# Shaping an antibody against an archaeal ACT domain

The starting design is an antibody Fv that sits across a helix and neighboring loops of an archaeal ACT domain-containing protein. All structures and outcomes here are computed, not measured.

Target: MPRSSGKRTLHFYNKSGDLDKVVEFLEKIQQKVNYINLTAQVEDSCRDIKVTLMGSRSRDLQNLAIGRIKDLARRIFELA

Starting design: VH: QVQLQESGPGLVKPSETLSLTCTVSGFLGRFDLWHWVRQAPGKGLEWLGVIVAIGIRHYNTPFTSRLTISVDTSKNQFSLKLSSVTAADTAVYYCARRKPPQSLHWGQGTLVTVSS VL: EIVLTQSPDFQSVTPKEKVTITCRASQSVSSYLHWYQQKPDQSPKLLIKHASTLASGIPSRFSGSGSGTDFTLTINSLEAEDAATYYCQQSHSSTRTFGQGTKLEIK

This is the structural model for those sequences.
Amino acid sequence: MPRSSGKRTLHFYNKSGDLDKVVEFLEKIQQKVNYINLTAQVEDSCRDIKVTLMGSRSRDLQNLAIGRIKDLARRIFELA
Amino acid sequence: QVQLQESGPGLVKPSETLSLTCTVSGFLGRFDLWHWVRQAPGKGLEWLGVIVAIGIRHYNTPFTSRLTISVDTSKNQFSLKLSSVTAADTAVYYCARRKPPQSLHWGQGTLVTVSS
Amino acid sequence: EIVLTQSPDFQSVTPKEKVTITCRASQSVSSYLHWYQQKPDQSPKLLIKHASTLASGIPSRFSGSGSGTDFTLTINSLEAEDAATYYCQQSHSSTRTFGQGTKLEIK
Repeated sequence: MPRSSGKRTLHFYNKSGDLDKVVEFLEKIQQKVNYINLTAQVEDSCRDIKVTLMGSRSRDLQNLAIGRIKDLARRIFELA
Repeated sequence: QVQLQESGPGLVKPSETLSLTCTVSGFLGRFDLWHWVRQAPGKGLEWLGVIVAIGIRHYNTPFTSRLTISVDTSKNQFSLKLSSVTAADTAVYYCARRKPPQSLHWGQGTLVTVSS
Repeated sequence: EIVLTQSPDFQSVTPKEKVTITCRASQSVSSYLHWYQQKPDQSPKLLIKHASTLASGIPSRFSGSGSGTDFTLTINSLEAEDAATYYCQQSHSSTRTFGQGTKLEIK
């Protein structure tokens, strides 16, 4: 059986406060990371974003998802 | 091309709740930005708030205690409720949609008058 | 909260001339400032997004500049159809505010 993993929480910062970037980020997560259950919380200023990945039966899939989410955040919030 | 139509009572009594619905032609996208904006007669545009169907809501600060924006994806509608209205809430109310990076699409607007 | 102050409130201009409208923010909005055009009895129309990016289908005589607190909308060679009220709008904060508007008339 693959190793399981518990709930994991990631924090991201949208320096601009631009809701467009938040929506792009979340939409691309759903497109590219559709194999992991997750939730997102967006603070009132649209700057602080918390992504919580639910527990998974596959730690490797959860780690892959985390890597993809971090790459999306860098591209959308830092390089845009 | 998406079309938006505001609907609701054109007259609301003071202290009551103003309730409007925006009906979206076609599909109400879950990652689109769904706005309410109003314009009092002879005045400028005033942003009220935004909803994204996946659970993001943001309201303009003066309205945080009185305003609720909601979405019903099964009906392709999003709605505005503004409680405890006064004459100052008389305005043309616009719904608007934005799918980044596209431009903002506005509804036609509907006049709501707050009067006894 | 961020307050946007436009100048002038009203301007009457000869066709073919250059028009400049300014928007000043009470605190920095970086480049998250947008310009809208509204003609009588019509919904507002996006002209410029993110300070300087021309929206789709908008004539090239429109341009925008600025960052931080000071922004400018320019109409280079005014056309009759440009008579309208112009609004700046910021998206730097979660509250999206508009300037008070600038009404532009043609002489």

Numbering is sequential along each chain, and residues without a chain label are the target's. Heavy-chain Phe31, Leu33, Val50, Val52, Ile54 and Ile56 cover a hydrophobic strip formed by Leu19, Val23, Leu26 and Val42. Alongside, heavy-chain Arg98 and Lys99 pair with Asp20 and Glu27, respectively.

## The acidic rim

The first candidate carries light-chain Y32K and S93T. The tyrosine touches Ser16, Asp18 and Lys21, while the serine has no lasting contact. Computationally, this candidate binds more favorably than the start and becomes the template, the design on which further mutations are made. The lysine forms a salt bridge with Asp18, and this polar loop may prefer something slimmer than a ring.

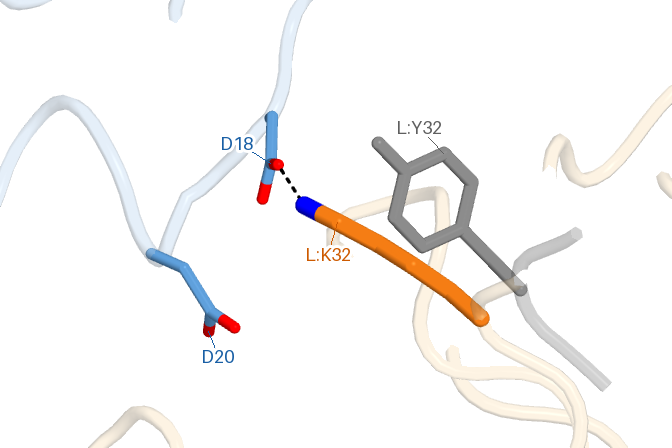
Light-chain Y32K near Asp18 and Asp20, with the old binder laid onto the new pose (old side chain gray, new orange, target blue). In every panel, a dashed line is a polar contact in that particular model; the text goes by what most predictions agree on, which may be fewer bonds.

Next come heavy-chain K99R, at the Glu27 salt bridge, and P101H, at a proline without steady contacts. This variant is predicted to bind better, and both mutations carry forward. The arginine keeps the bridge, while the histidine hydrogen-bonds to Glu24 and, through its backbone, to Asp20. That added polar contact plausibly helps.

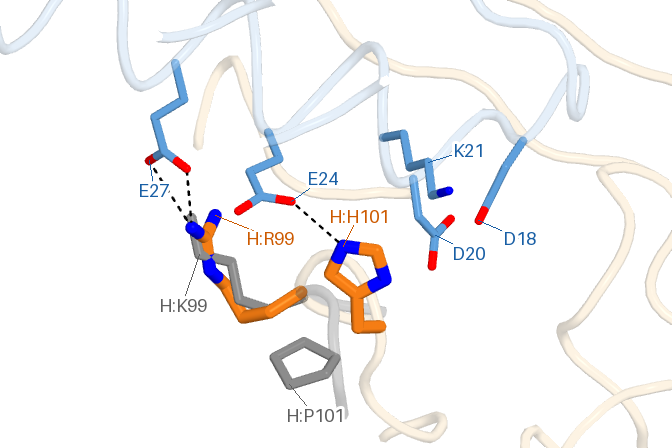
Heavy-chain P101H and K99R with Asp20, Lys21, Glu24 and Glu27.

Heavy-chain I54L, I56L and P100K change residues touching Leu26, Leu19 and the Asp20–Val23 surface, while light-chain R96T replaces an arginine now paired with Asp20. Against the template, this is predicted to be a far poorer binder. The leucines stay on the strip, but the threonine loses Asp20 and heavy-chain Arg99 loses Glu27, suggesting the cost lies in charge pairing.

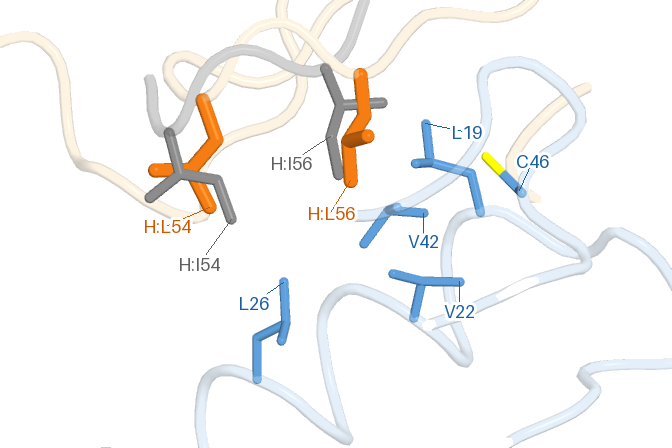
Heavy-chain I56L and I54L with Leu19, Leu26 and Val42.

Heavy-chain V50P and P100E replace a valine on Leu19 and the proline on Asp20 and Val23. Computed binding is much less favorable. No reliable pose emerges, though proline could distort its strand and glutamate could repel the acidic helix.

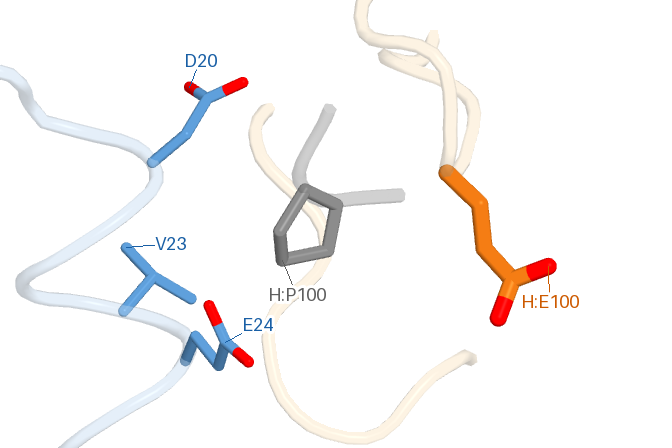
Heavy-chain P100E, laid onto the template's pose, near Asp20, Val23 and Glu24.

## Along the helix

Heavy-chain F31G removes a ring spanning Val23, Leu26, Glu27 and Gln30, and light-chain R96H changes the Asp20 partner. The variant is expected to be far less able to bind. Glycine offers only a backbone hydrogen bond to Glu27, and histidine makes no stable contact. Either loss could be responsible.

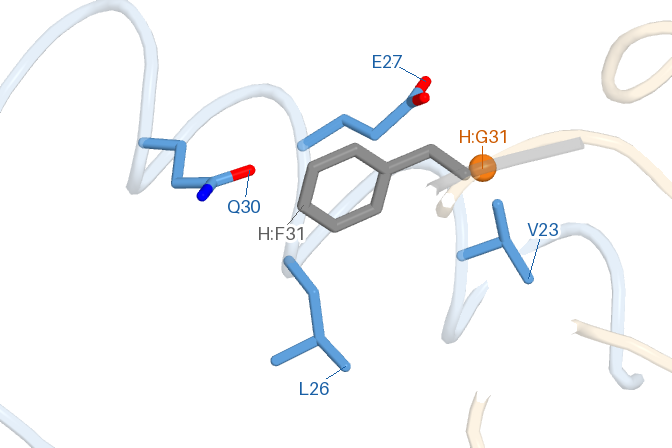
Heavy-chain F31G with Val23, Leu26, Glu27 and Gln30.

Heavy-chain H58Y and P100R alter contacts with Asp44 and Cys46, and with Asp20 and Val23. They come with light-chain K32Y, at the Asp18 bridge, and T95G, which is out of contact. The prediction is a poorer binder. The arginine reaches Glu27, but losing the bonds to Asp18, Asp44 and Glu24 may outweigh that.

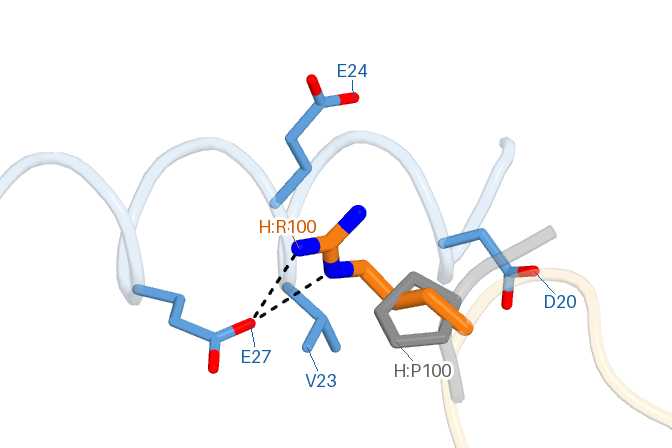
Heavy-chain P100R with Asp20, Val23, Glu24 and Glu27.

Heavy-chain R30G, F31Q and R99T replace a hydrogen bond to Gln30, the helix-spanning ring and the Glu27 partner, while light-chain R96E reverses the charge facing Asp20. Modelled binding falls far below the template's. The pose is uncertain, but lost packing and repulsion are both plausible causes.

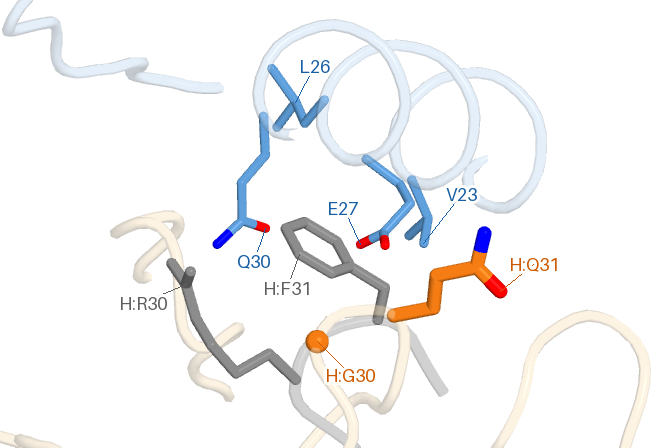
Heavy-chain F31Q and R30G with Leu26, Glu27 and Gln30.

Heavy-chain L33M and light-chain S94A change residues that respectively rest on and graze Leu19, joined by heavy-chain A53P and S103G at noncontacting positions. This candidate is expected to bind better and becomes the template. Methionine spreads over Leu19, Asp20 and Val23, while alanine meets Cys46 and makes a backbone hydrogen bond with Gly17. Light-chain His92 also gains Ser16, and light-chain Lys32 gains Asp20. A closer overall fit seems likely, though no mutation is isolated.

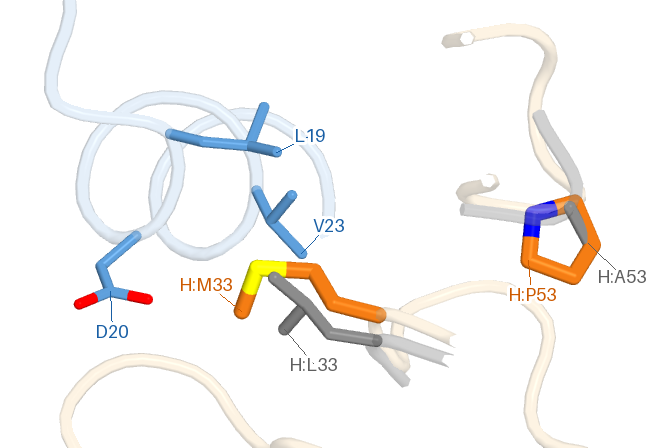
Heavy-chain L33M and A53P with Leu19, Asp20 and Val23.

Heavy-chain I56V shortens a residue on Leu19 and Val42, and heavy-chain P100R again replaces the proline on Asp20 and Val23. Predicted binding is about unchanged, so the template stays. The arginine's bridge to Glu27 may offset the valine's loss of Leu19 and several lost polar contacts.

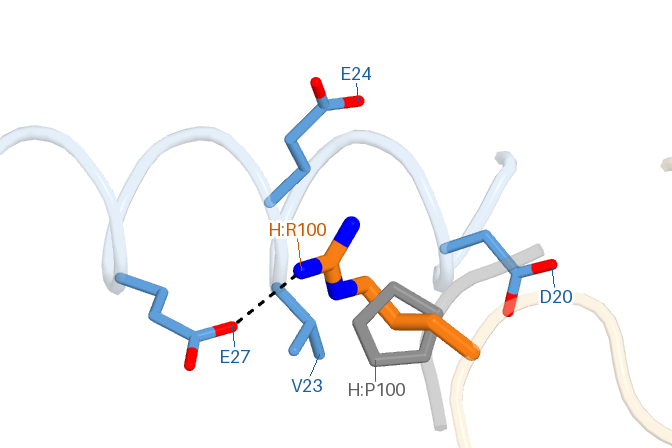
Heavy-chain P100R beside Asp20, Val23, Glu24 and Glu27.

## The flanking loops

Heavy-chain I56F and H101N change the Leu19–Val42 contact and the histidine bonded to Asp20 and Glu24. Light-chain S91Y enlarges a serine skimming Asp18 and Asp20. Computationally, binding is much less favorable. Phenylalanine adds Cys46, but asparagine loses both hydrogen bonds and tyrosine gains nothing. Those losses, or crowding by two new rings, could explain it.

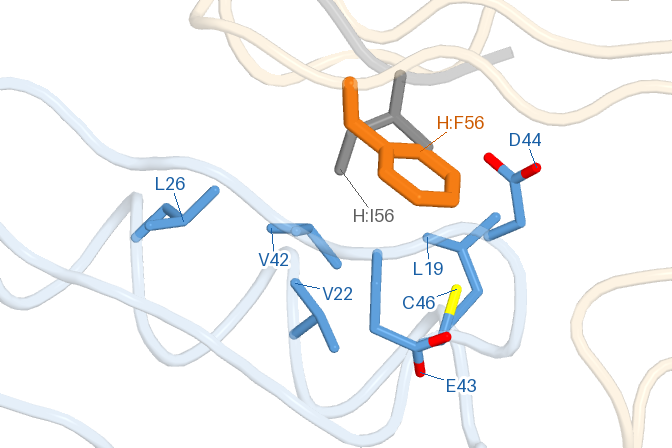
Heavy-chain I56F with Leu19, Val42 and Cys46.

Light-chain K32S and S91T replace the lysine bridging Asp18 and Asp20 and the serine skimming them. The variant is expected to bind about as well and is not kept. Both new residues make only glancing contact, so these salt bridges seem dispensable.

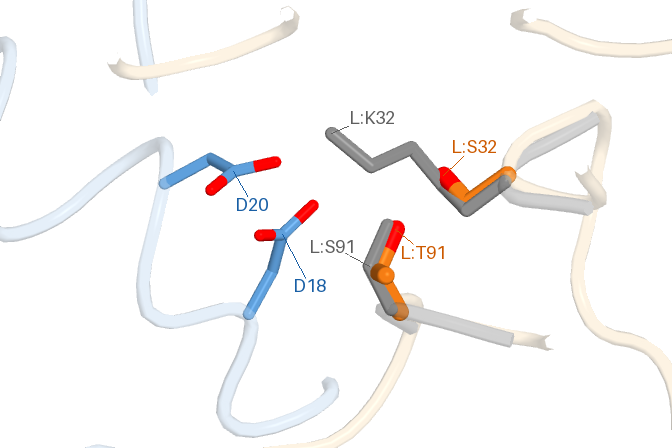
Light-chain K32S and S91T with Asp18 and Asp20.

Heavy-chain H58R changes the residue bonded to the Asp44 backbone, while light-chain K32N replaces the same bridging lysine. The prediction is a comparable binder, and the template stands. Arginine preserves the backbone bond and asparagine only brushes Asp18, again suggesting that a small polar residue suffices.

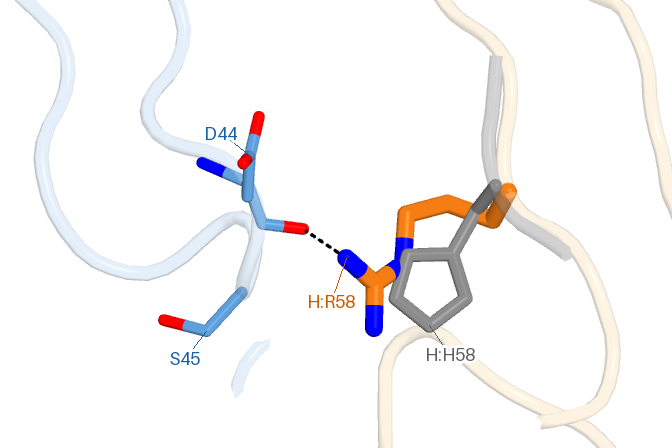
Heavy-chain H58R with Asp44 and Ser45.

## Both ends of the helical patch

Heavy-chain R98L and light-chain R96S replace two arginines paired with Asp20. Computed binding is far less favorable. There is no dependable pose to inspect, but the aspartate may be left short of countercharge.

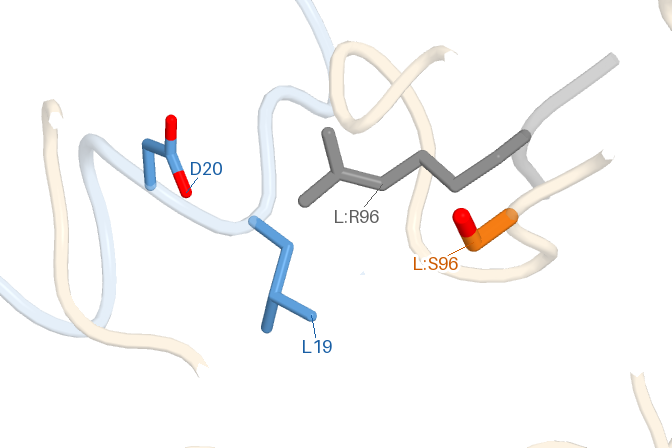
Light-chain R96S with Leu19 and Asp20.

Heavy-chain F31A trims the helix-spanning ring, and light-chain H92S changes a residue whose backbone bonds to Ser16 and Asp18. This variant is expected to be much less able to bind. Alanine reaches only Glu27 and serine loses both bonds, probably loosening both ends of the interface.

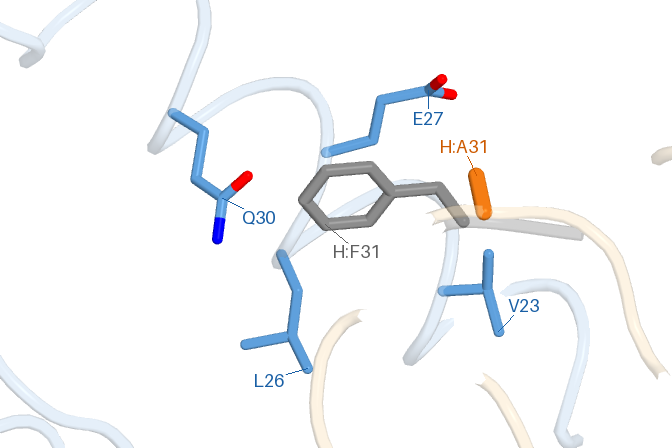
Heavy-chain F31A with Val23, Leu26, Glu27 and Gln30.

Light-chain S91K, at the serine skimming Asp18 and Asp20, accompanies light-chain H92S on the Ser16 loop. The result is predicted to be a poorer binder. Lysine gains a bridge to Asp20, but backbone bonds to Ser16, Gly17 and Asp18 vanish, and light-chain Lys32 sits near the like-charged Lys21. Extra charge apparently cannot replace a well-seated loop.

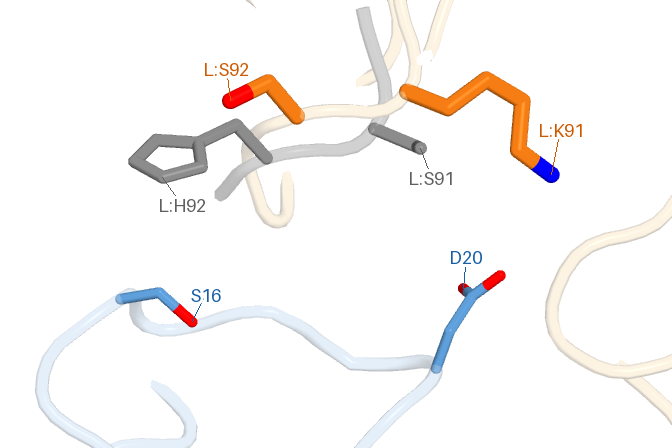
Light-chain H92S and S91K with Ser16 and Asp20.

Heavy-chain R98S and H101Y, with light-chain K32Y and R96K, change four residues touching Asp20. Modelled binding compares unfavorably with the template. The new lysine keeps its bridge and heavy-chain Tyr101 trades Glu24 for Asp18, while the other two lose contact. The cost may be shared among them.

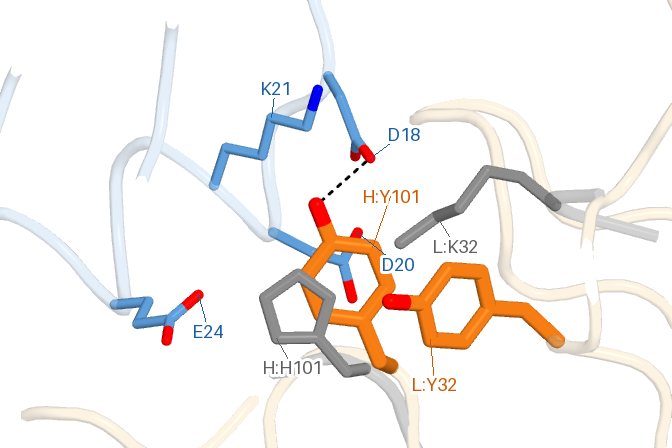
Heavy-chain H101Y and light-chain K32Y with Asp18, Asp20, Lys21 and Glu24.

Heavy-chain F31R and R99D replace the ring on the helix and the Glu27 partner, and light-chain H92N alters the Ser16 loop contact. The variant is expected to bind far less well. Arginine touches only Glu27, aspartate disengages and asparagine merely grazes Asp18. Reduced packing and charge repulsion probably combine.

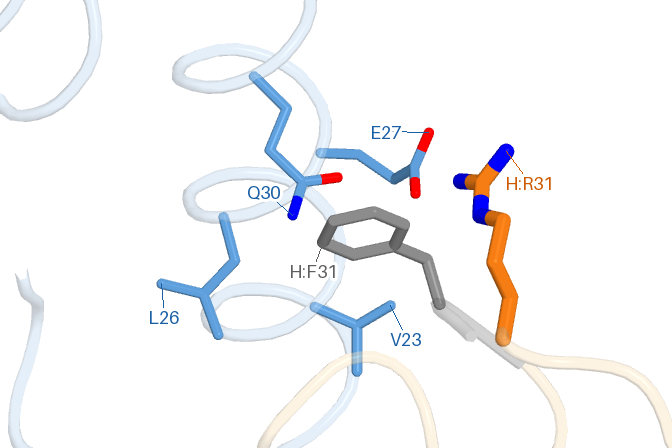
Heavy-chain F31R with Val23, Leu26, Glu27 and Gln30.

Heavy-chain R98S, Q102E and L104D replace one Asp20 partner and two noncontacting residues. This is predicted to be a better binder and becomes the template. None of the new residues holds a contact. Heavy-chain Val52 gains Leu19, while heavy-chain His101 loses Asp20 and heavy-chain Phe31 loses Val23. The contacts do not explain the gain.

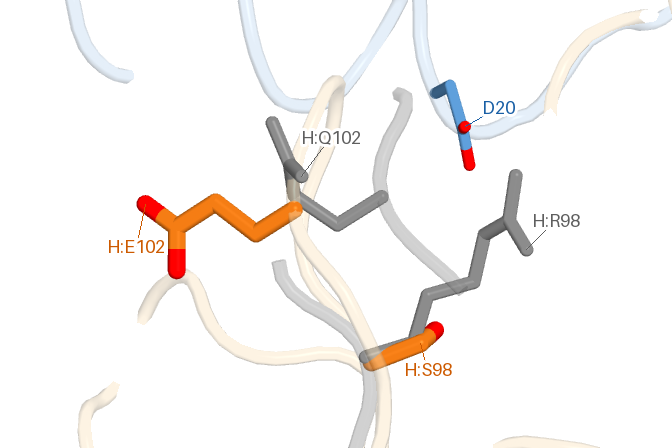
Heavy-chain R98S and Q102E with Asp20.

## The whole interface

That last candidate is the best overall, with a confidently modelled interface and far better predicted binding than the start. It carries heavy-chain L33M, A53P, R98S, K99R, P101H, Q102E, S103G and L104D, plus light-chain Y32K, S93T and S94A.

Final design: VH: QVQLQESGPGLVKPSETLSLTCTVSGFLGRFDMWHWVRQAPGKGLEWLGVIVPIGIRHYNTPFTSRLTISVDTSKNQFSLKLSSVTAADTAVYYCARSRPHEGDHWGQGTLVTVSS VL: EIVLTQSPDFQSVTPKEKVTITCRASQSVSSKLHWYQQKPDQSPKLLIKHASTLASGIPSRFSGSGSGTDFTLTINSLEAEDAATYYCQQSHTATRTFGQGTKLEIK

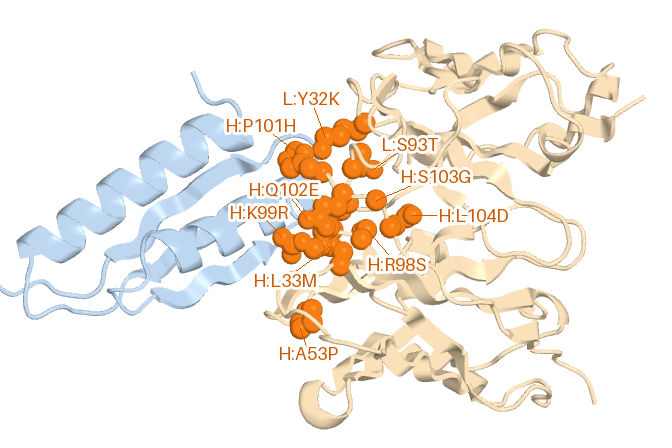
The final complex, with the target pale blue, the binder pale orange and changed side chains as orange spheres.

Because mutations come in groups, preferences at single positions are inferences. The predictions favor hydrophobic cover from Leu19 to Leu26, supplied by heavy-chain Phe31, Met33 and aliphatic residues at 50, 52, 54 and 56. They also favor well-placed partners for the acids: light-chain Arg96 for Asp20, heavy-chain Arg99 for Glu27 and heavy-chain His101 for Glu24. Light-chain His92 and Ala94 hold the Ser16–Asp18 loop through backbone hydrogen bonds.

Not every salt bridge appears necessary, since heavy-chain Arg98 can go and light-chain position 32 tolerates small polar residues. The predictions disfavor losing the ring at heavy-chain 31 or the positive charge at light-chain 96, replacing light-chain His92, and placing acids at heavy-chain 99 or 100, opposite an already acidic helix.